Mutations in a minibinder against a Chitinophagaceae XRE family transcriptional regulator

The surface that this 92-residue minibinder covers on its target, an XRE family transcriptional regulator from Chitinophagaceae, comprises a short, arginine-rich strand and neighbouring helices that present hydrophobic side chains bordered by charged ones. All structures and binding outcomes described here are computational estimates, and none has been measured.

Target sequence: MNKEKRQKLIKQMIDKGDITLFKEIFDFYDITPVILHLKTNHATLTSHINNPSRLRMGKIISIADYFGVDDFKMITIVYNQIQAERKSKRRK

Starting binder sequence: DKKKEKLTIFFDEPMPKSSSGKEYTLEHEVEVPLPEDEKGKKEFLELLEEVLKMYRKEVKEVKGAPDEEIEKRMEEFKKKIMELVEKFKKKQ

The predicted pose of the binder on its target:
């Protein structure tokens, strides 16, 4: 399956609600092409995936463009991830 | 200390080059309280969507603009973000 088909599959999964958390994208898509697109490194993107402490608006737009996903959908799944991570930490 | 959860809206991205070829970085952050109910979540996501739309518009409109115009627009953008955040806070 080529890169374009894989990107479209992710878009479809987000649009259908099969992906609702930001980190779930990377269960189905290789991180490396996204690292290259964002002009970042593995450690930095992995940290953002697992613990998004900020709404990095430029990165969110770039990832939305990469997968062809609506900005609102993309920010929603990033927000969902942030809330899920903070909820798990608040139980301490 | 009981603290309301907060999240940072963050920009740290290069803007398109000016007409002189100079590169500017939009650096701005603002803390926003996380909503605790579904109504507030909807309003917060609508705020974020508006911020994303405004950011995409600014990036497009500053491409190739004179240095002075880019500097002015970046300052005006930051002010608009602060205004939107204050409106959101008053609704909470």
């Amino acid at each position: 399956m080529n890169k374009e088909k894989r990107q479209k599959l992710i878009k479809q999964m987000i649009d259908k609600g099969d992906i609702t958390l930001f980190k779930e994208i990377f269960d189905f898509y290789d991180i490396t092409p996204v690292i290259l697109h964002l002009k970042t490194n593995h450690a930095t993107l992995t940290s953002h995936i697992n613990n998004p402490s900020r709404l990095r608006m430029g990165k969110i737009i770039s990832i939305a463009d990469y997968f062809g996903v609506d900005d609102f959908k993309m920010i929603t799944i990033v927000y969902n991830q942030i809330q899920a991570e903070r909820k798990s930490k608040r139980r301490k | 200390d009981k603290k309301k959860e907060k999240l940072t809206i963050f920009f740290d991205e290069p803007m398109p080059k000016s007409s002189s070829g100079k590169e500017y970085t939009l650096e701005h952050e603002v803390e926003v309280p996380l909503p605790e109910d579904e109504k507030g979540k909807k309003e917060f996501l609508e705020l974020l969507e508006e911020v994303l739309k405004m950011y995409r518009k600014e990036v497009k409109e500053v491409k190739g603009a004179p240095d002075e115009e880019i500097e002015k627009r970046m300052e005006e953008f930051k002010k608009k973000i602060m205004e939107l955040v204050e409106k959101f806070k008053k609704k909470q």

The binder's first strand pairs with the target backbone at L55 and M57, while its first helix lies across target M57, I61, F72, I75 and Y79. Each mutant is made from and compared with the reference, the best design so far, which is initially the starting binder.

L7S, in the first strand, is predicted to be very harmful. The leucine rests against target S53, L55 and I82, whereas the serine mutant cannot be placed reliably on the target. A small polar side chain probably leaves this hydrophobic spot unfilled.

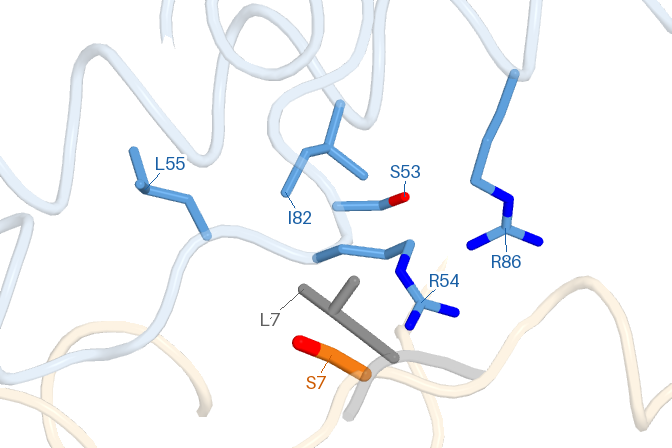
L7S beside target S53, L55 and I82, with the old side chain in gray, the new one in orange and target residues in blue. In every panel, a dashed line is a polar contact in that particular model; a bond that most other predictions lack is treated as absent in the text.

With V51I, Y55N and R56L in the first helix, predicted affinity decreases sharply. In the reference, V51 touches target M57, Y55 covers target G58 and I61, and binder R56 forms salt bridges with target D65 and D71. The mutant has no dependable bound arrangement. Losing aromatic bulk or charge pairing could explain this, but the effects cannot be separated.

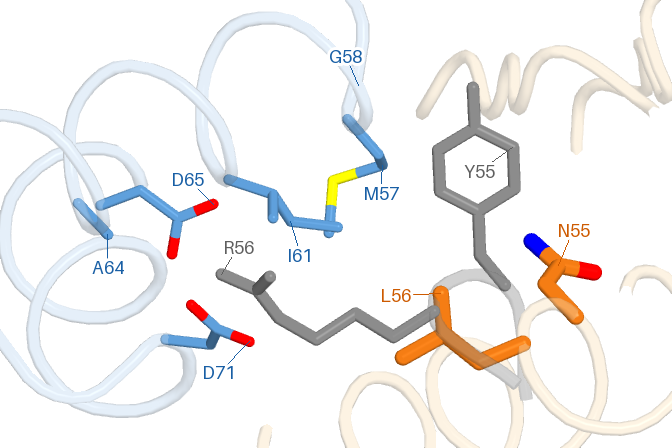
Binder R56L and Y55N near target G58, I61, D65 and D71.

E46S, also in the first helix, is expected to hurt. The glutamate only grazes target F72 and the serine makes no lasting contact, so the contacts offer little explanation.

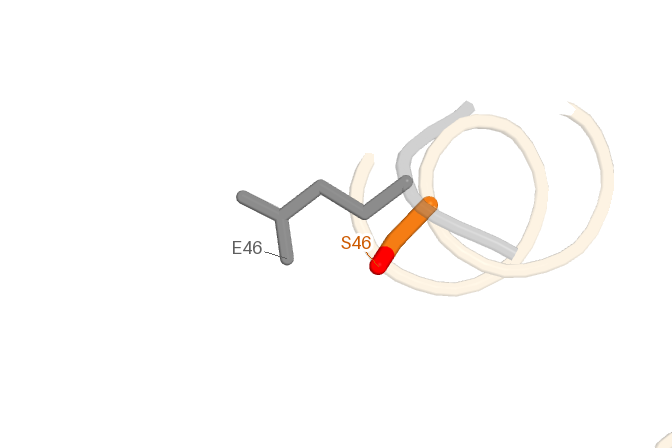
E46S, with no target residue close enough to draw.

The E58L mutant is predicted to bind more tightly and becomes the reference. Neither residue at this first-helix position consistently touches the target, so the benefit may be indirect, perhaps through the binder's own fold. Binder E13 and R56 lose close packing with target K59 and D71, respectively, but keep their salt bridges.

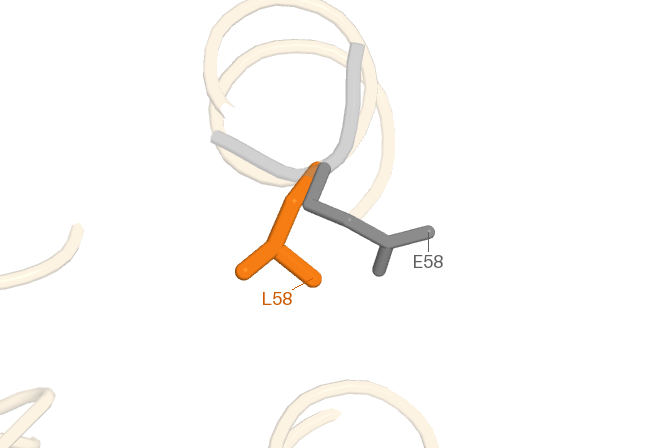
E58L, with no target residue within drawing range.

E13D is predicted to be harmless but brings no gain, and is not kept. Like glutamate, aspartate at this first-strand position touches target G58 and pairs with the positive charge of target K59, so the shorter acid apparently reaches far enough.

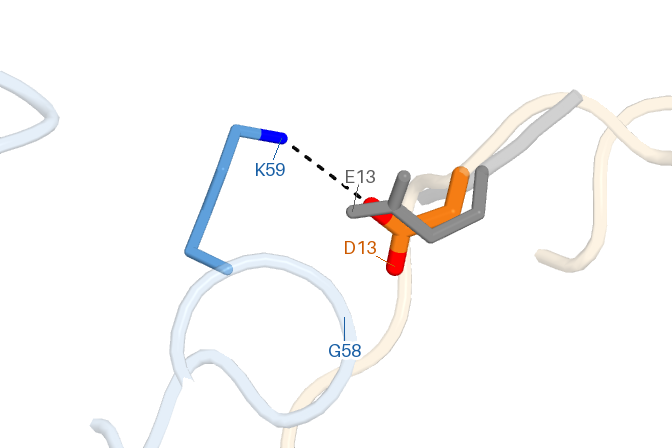
E13D next to target G58 and K59.

Combining L34T, E49I and L52W makes the modelled interface deteriorate severely. In the reference, loop residue L34 meets target R86, while in the first helix E49 meets target F72 and L52 sits among target M57, I61 and I75. No trustworthy complex emerges for the mutant. Tryptophan may be too large for its site, although the other mutations could also be responsible.

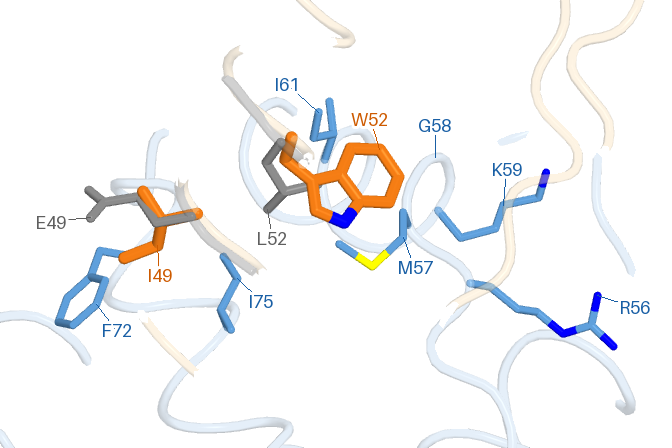
L52W and E49I laid onto the reference pose, near target M57, I61, F72 and I75.

A mutant carrying E13W, E29A and L45T is predicted to bind far more weakly, and its placement is uncertain. It removes the acids that pair with target K59 and R54, at position 13 and second-strand position 29. It also shortens helix residue L45, which lies against target F72, I75, T76 and Y79. Any of these losses could contribute.

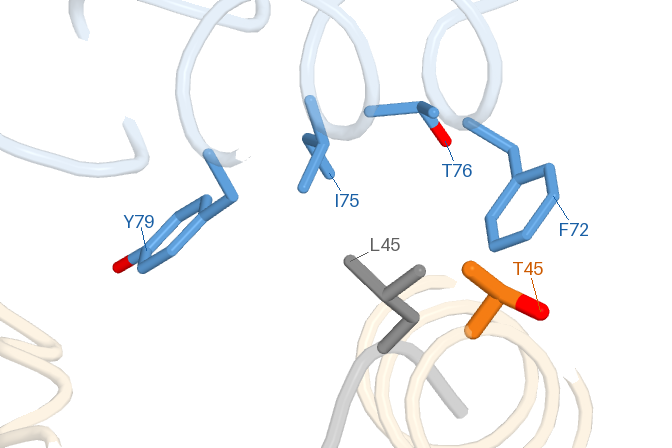
L45T facing target F72, I75, T76 and Y79.

Binder R56F alone is expected to hurt greatly. Phenylalanine touches target I61 and D71 but cannot reproduce the arginine's salt bridges to target D65 and D71, suggesting that this acidic patch favors a positive partner. Binder E13 also loses its bridge to target K59, and binder V51 its contact with target M57.

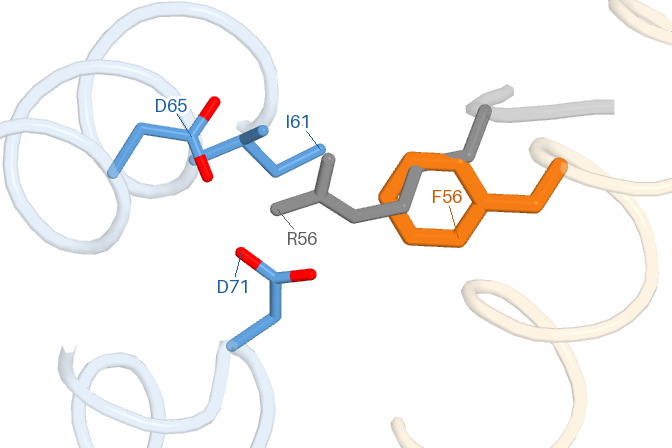
Binder R56F beside target I61, D65 and D71.

R56N, at the same binder position, is predicted to be harmful, though less so. Asparagine only brushes target D71, giving up the salt bridges and target I61, while binder L7 and V51 part from target I82 and M57. Lost charge plausibly underlies both results, with a small polar group easier to accommodate beside the acids than an aromatic ring.

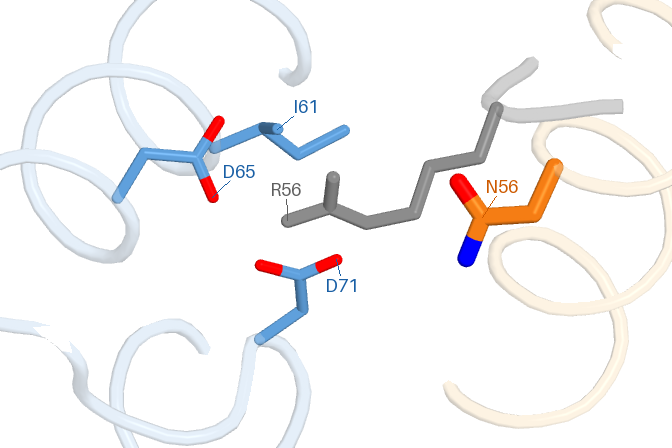
Binder R56N with target I61, D65 and D71.

F10L leaves predicted affinity about the same, and the reference stands. Leucine gives up the ring's contact with target R54 but still touches target R56 and keeps the backbone hydrogen bonds to target L55 and M57. Strand pairing here does not seem to require an aromatic side chain.

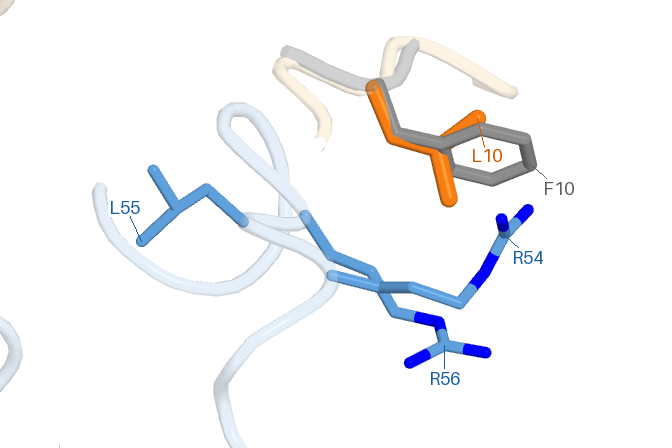
F10L along target R54, L55 and R56.

Predicted affinity decreases with E13I. The side chain leaves target G58 and K59 for the hydrophobic M57 and I61. Elsewhere, binder L34 and P35 gain contacts with target Q83, but L7 loses contact with target S53 and T8 loses its backbone hydrogen bond to that residue. The new hydrophobic contacts may come at the cost of shifting the strand.

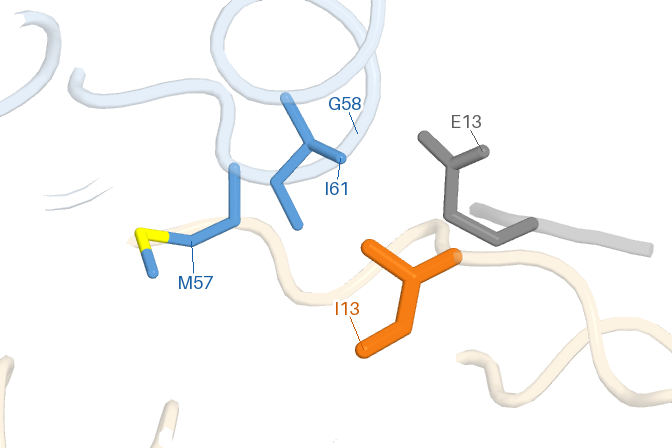
E13I near target M57, G58 and I61, with the old binder laid onto the new pose.

Together, I9M, F10D and P35I are predicted to be strongly harmful. M9 retains contact with target M57, D10 gains salt bridges to target R54 and R56, and loop residue 35 exchanges packing against target Y79 for a hydrogen bond from its backbone. However, binder T8 loses its backbone bonds to target S53 and L55, and binder F44 separates from target L55. Added charge pairs apparently cannot offset disrupted strand pairing, although no single mutation can be blamed.

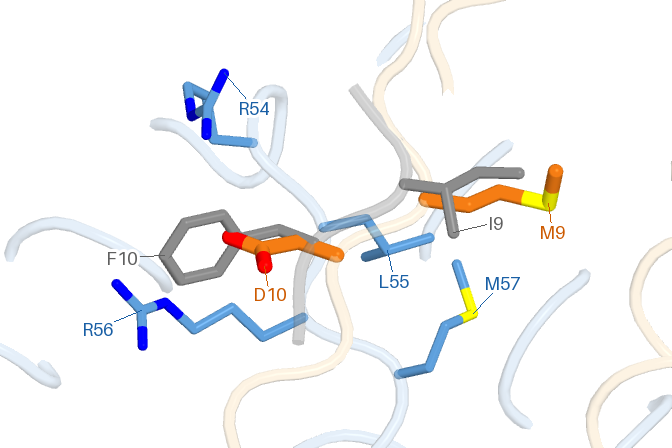
F10D and I9M beside target R54, L55, R56 and M57.

E13Q, E27T and E49D are jointly expected to make little difference and are not carried forward. Q13 stays against target G58 without the bridge to target K59, second-strand position 27 has no persistent target contact before or after, and D49 still meets target F72. Given the results for aspartate and isoleucine, polarity may matter more than charge at position 13.

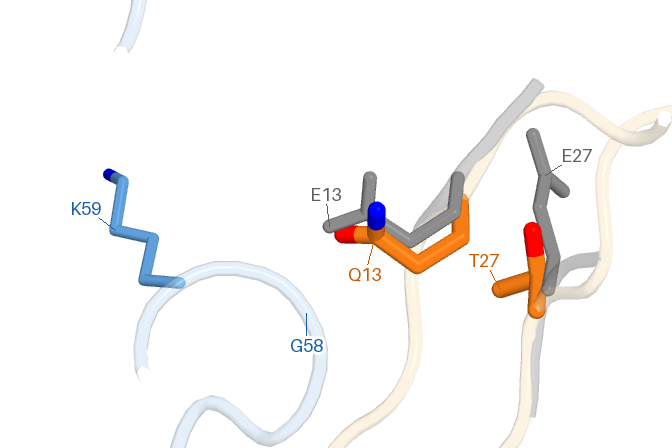
E13Q and E27T, shown with target G58 and K59.

With F10M, F44L and L52A, the modelled interface improves, and this mutant becomes the reference. M10 preserves the strand pairing and contact with target R56 but not R54. In the first helix, L44 keeps target Y79 while releasing L55, and A52 touches target I61 and D71 where leucine touched M57, I61 and I75. Binder L7 and L34 gain target R54 and Y79, respectively, while I9 and V51 lose target M57. Smaller side chains may let the binder settle differently, but the credit belongs to the combination.

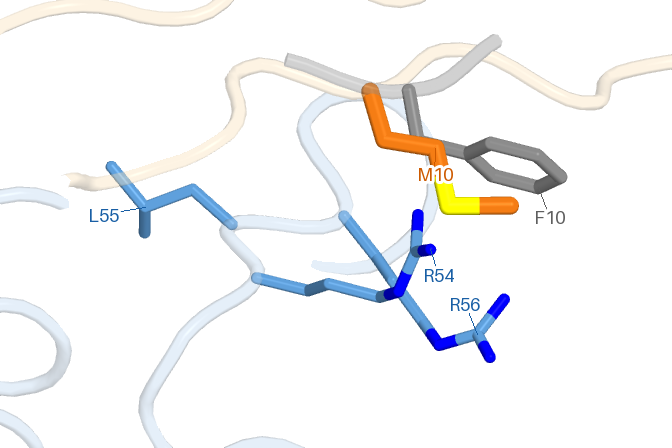
F10M alongside target R54, L55 and R56.

The mutant combining E13D, L34M and M82K is predicted to bind about as tightly as this reference and is not adopted. D13 again preserves the bridge to target K59, M34 adds target I82 to the leucine's contacts with Y79, Q83 and R86, and binder position 82, in the second helix, stays out of the interface. Gains elsewhere, including a hydrogen bond from binder K41 to target Q83, may be balanced by L7 and T8 losing hold of target S53.

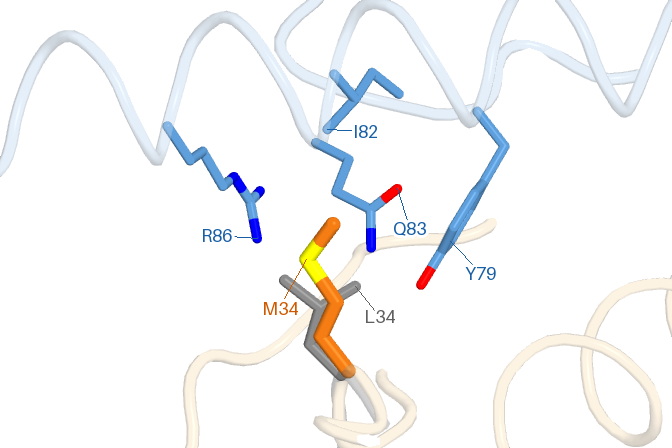
L34M among target Y79, I82, Q83 and R86.

K41N, in the first helix, is expected neither to help nor to hurt, so lysine stays. Both side chains lie against target Y79, and asparagine replaces a hydrogen bond to target N80 with bonds to target Y79 and Q83. This polar edge seems to accept either arrangement.

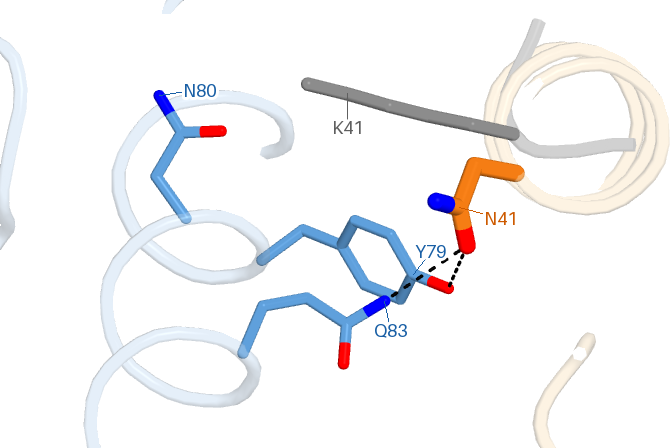
K41N near target Y79, N80 and Q83.

The best design overall carries F10M, F44L, L52A and E58L. It is predicted to bind far more tightly than the starting binder, and its interface is modelled with confidence.

Final binder sequence: DKKKEKLTIMFDEPMPKSSSGKEYTLEHEVEVPLPEDEKGKKELLELLEEVAKMYRKLVKEVKGAPDEEIEKRMEEFKKKIMELVEKFKKKQ

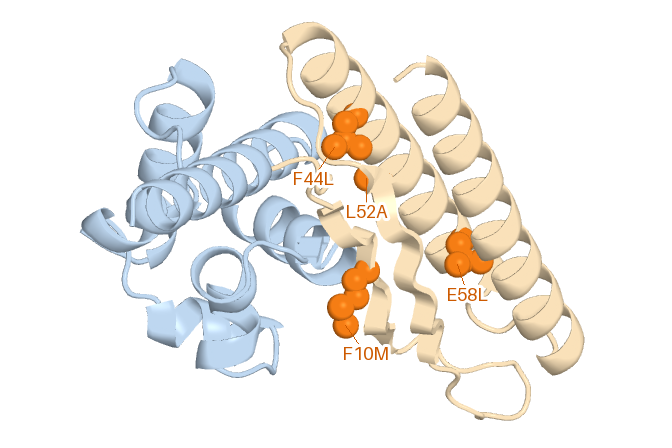
The whole final complex, with the target in pale blue, the binder in pale orange and side chains that differ from the start as orange spheres.

For this target, the predictions favor a binder strand whose positions 8 and 10 pair with the backbone of target S53, L55 and M57, with a hydrophobic L7 reaching target L55 and I82. Position 10 accepts phenylalanine, leucine or methionine, and position 13 suits a polar residue, which need not be charged. The clearest charge preference is for binder R56 opposite target D65 and D71. Binder E5 bridges to target R86 and R90, and E29 to target R54, although neither is tested alone.

In the favored design, binder leucines 34, 44, 45 and 48 together cover the hydrophobic surface around target L55, M57, F72, I75 and Y79. Binder A52 and Y55 meet target I61, and position 41 supplies a hydrogen-bonding side chain. Away from the main contacts, glutamate is preferred to serine at 46 and leucine to glutamate at 58. The predictions disfavor a small polar residue at 7, isoleucine at 13 and an uncharged residue at 56. On the less direct evidence of combined mutations, they also argue against aspartate at 10, threonine at 45, tryptophan at 52 and trading backbone pairing for extra salt bridges.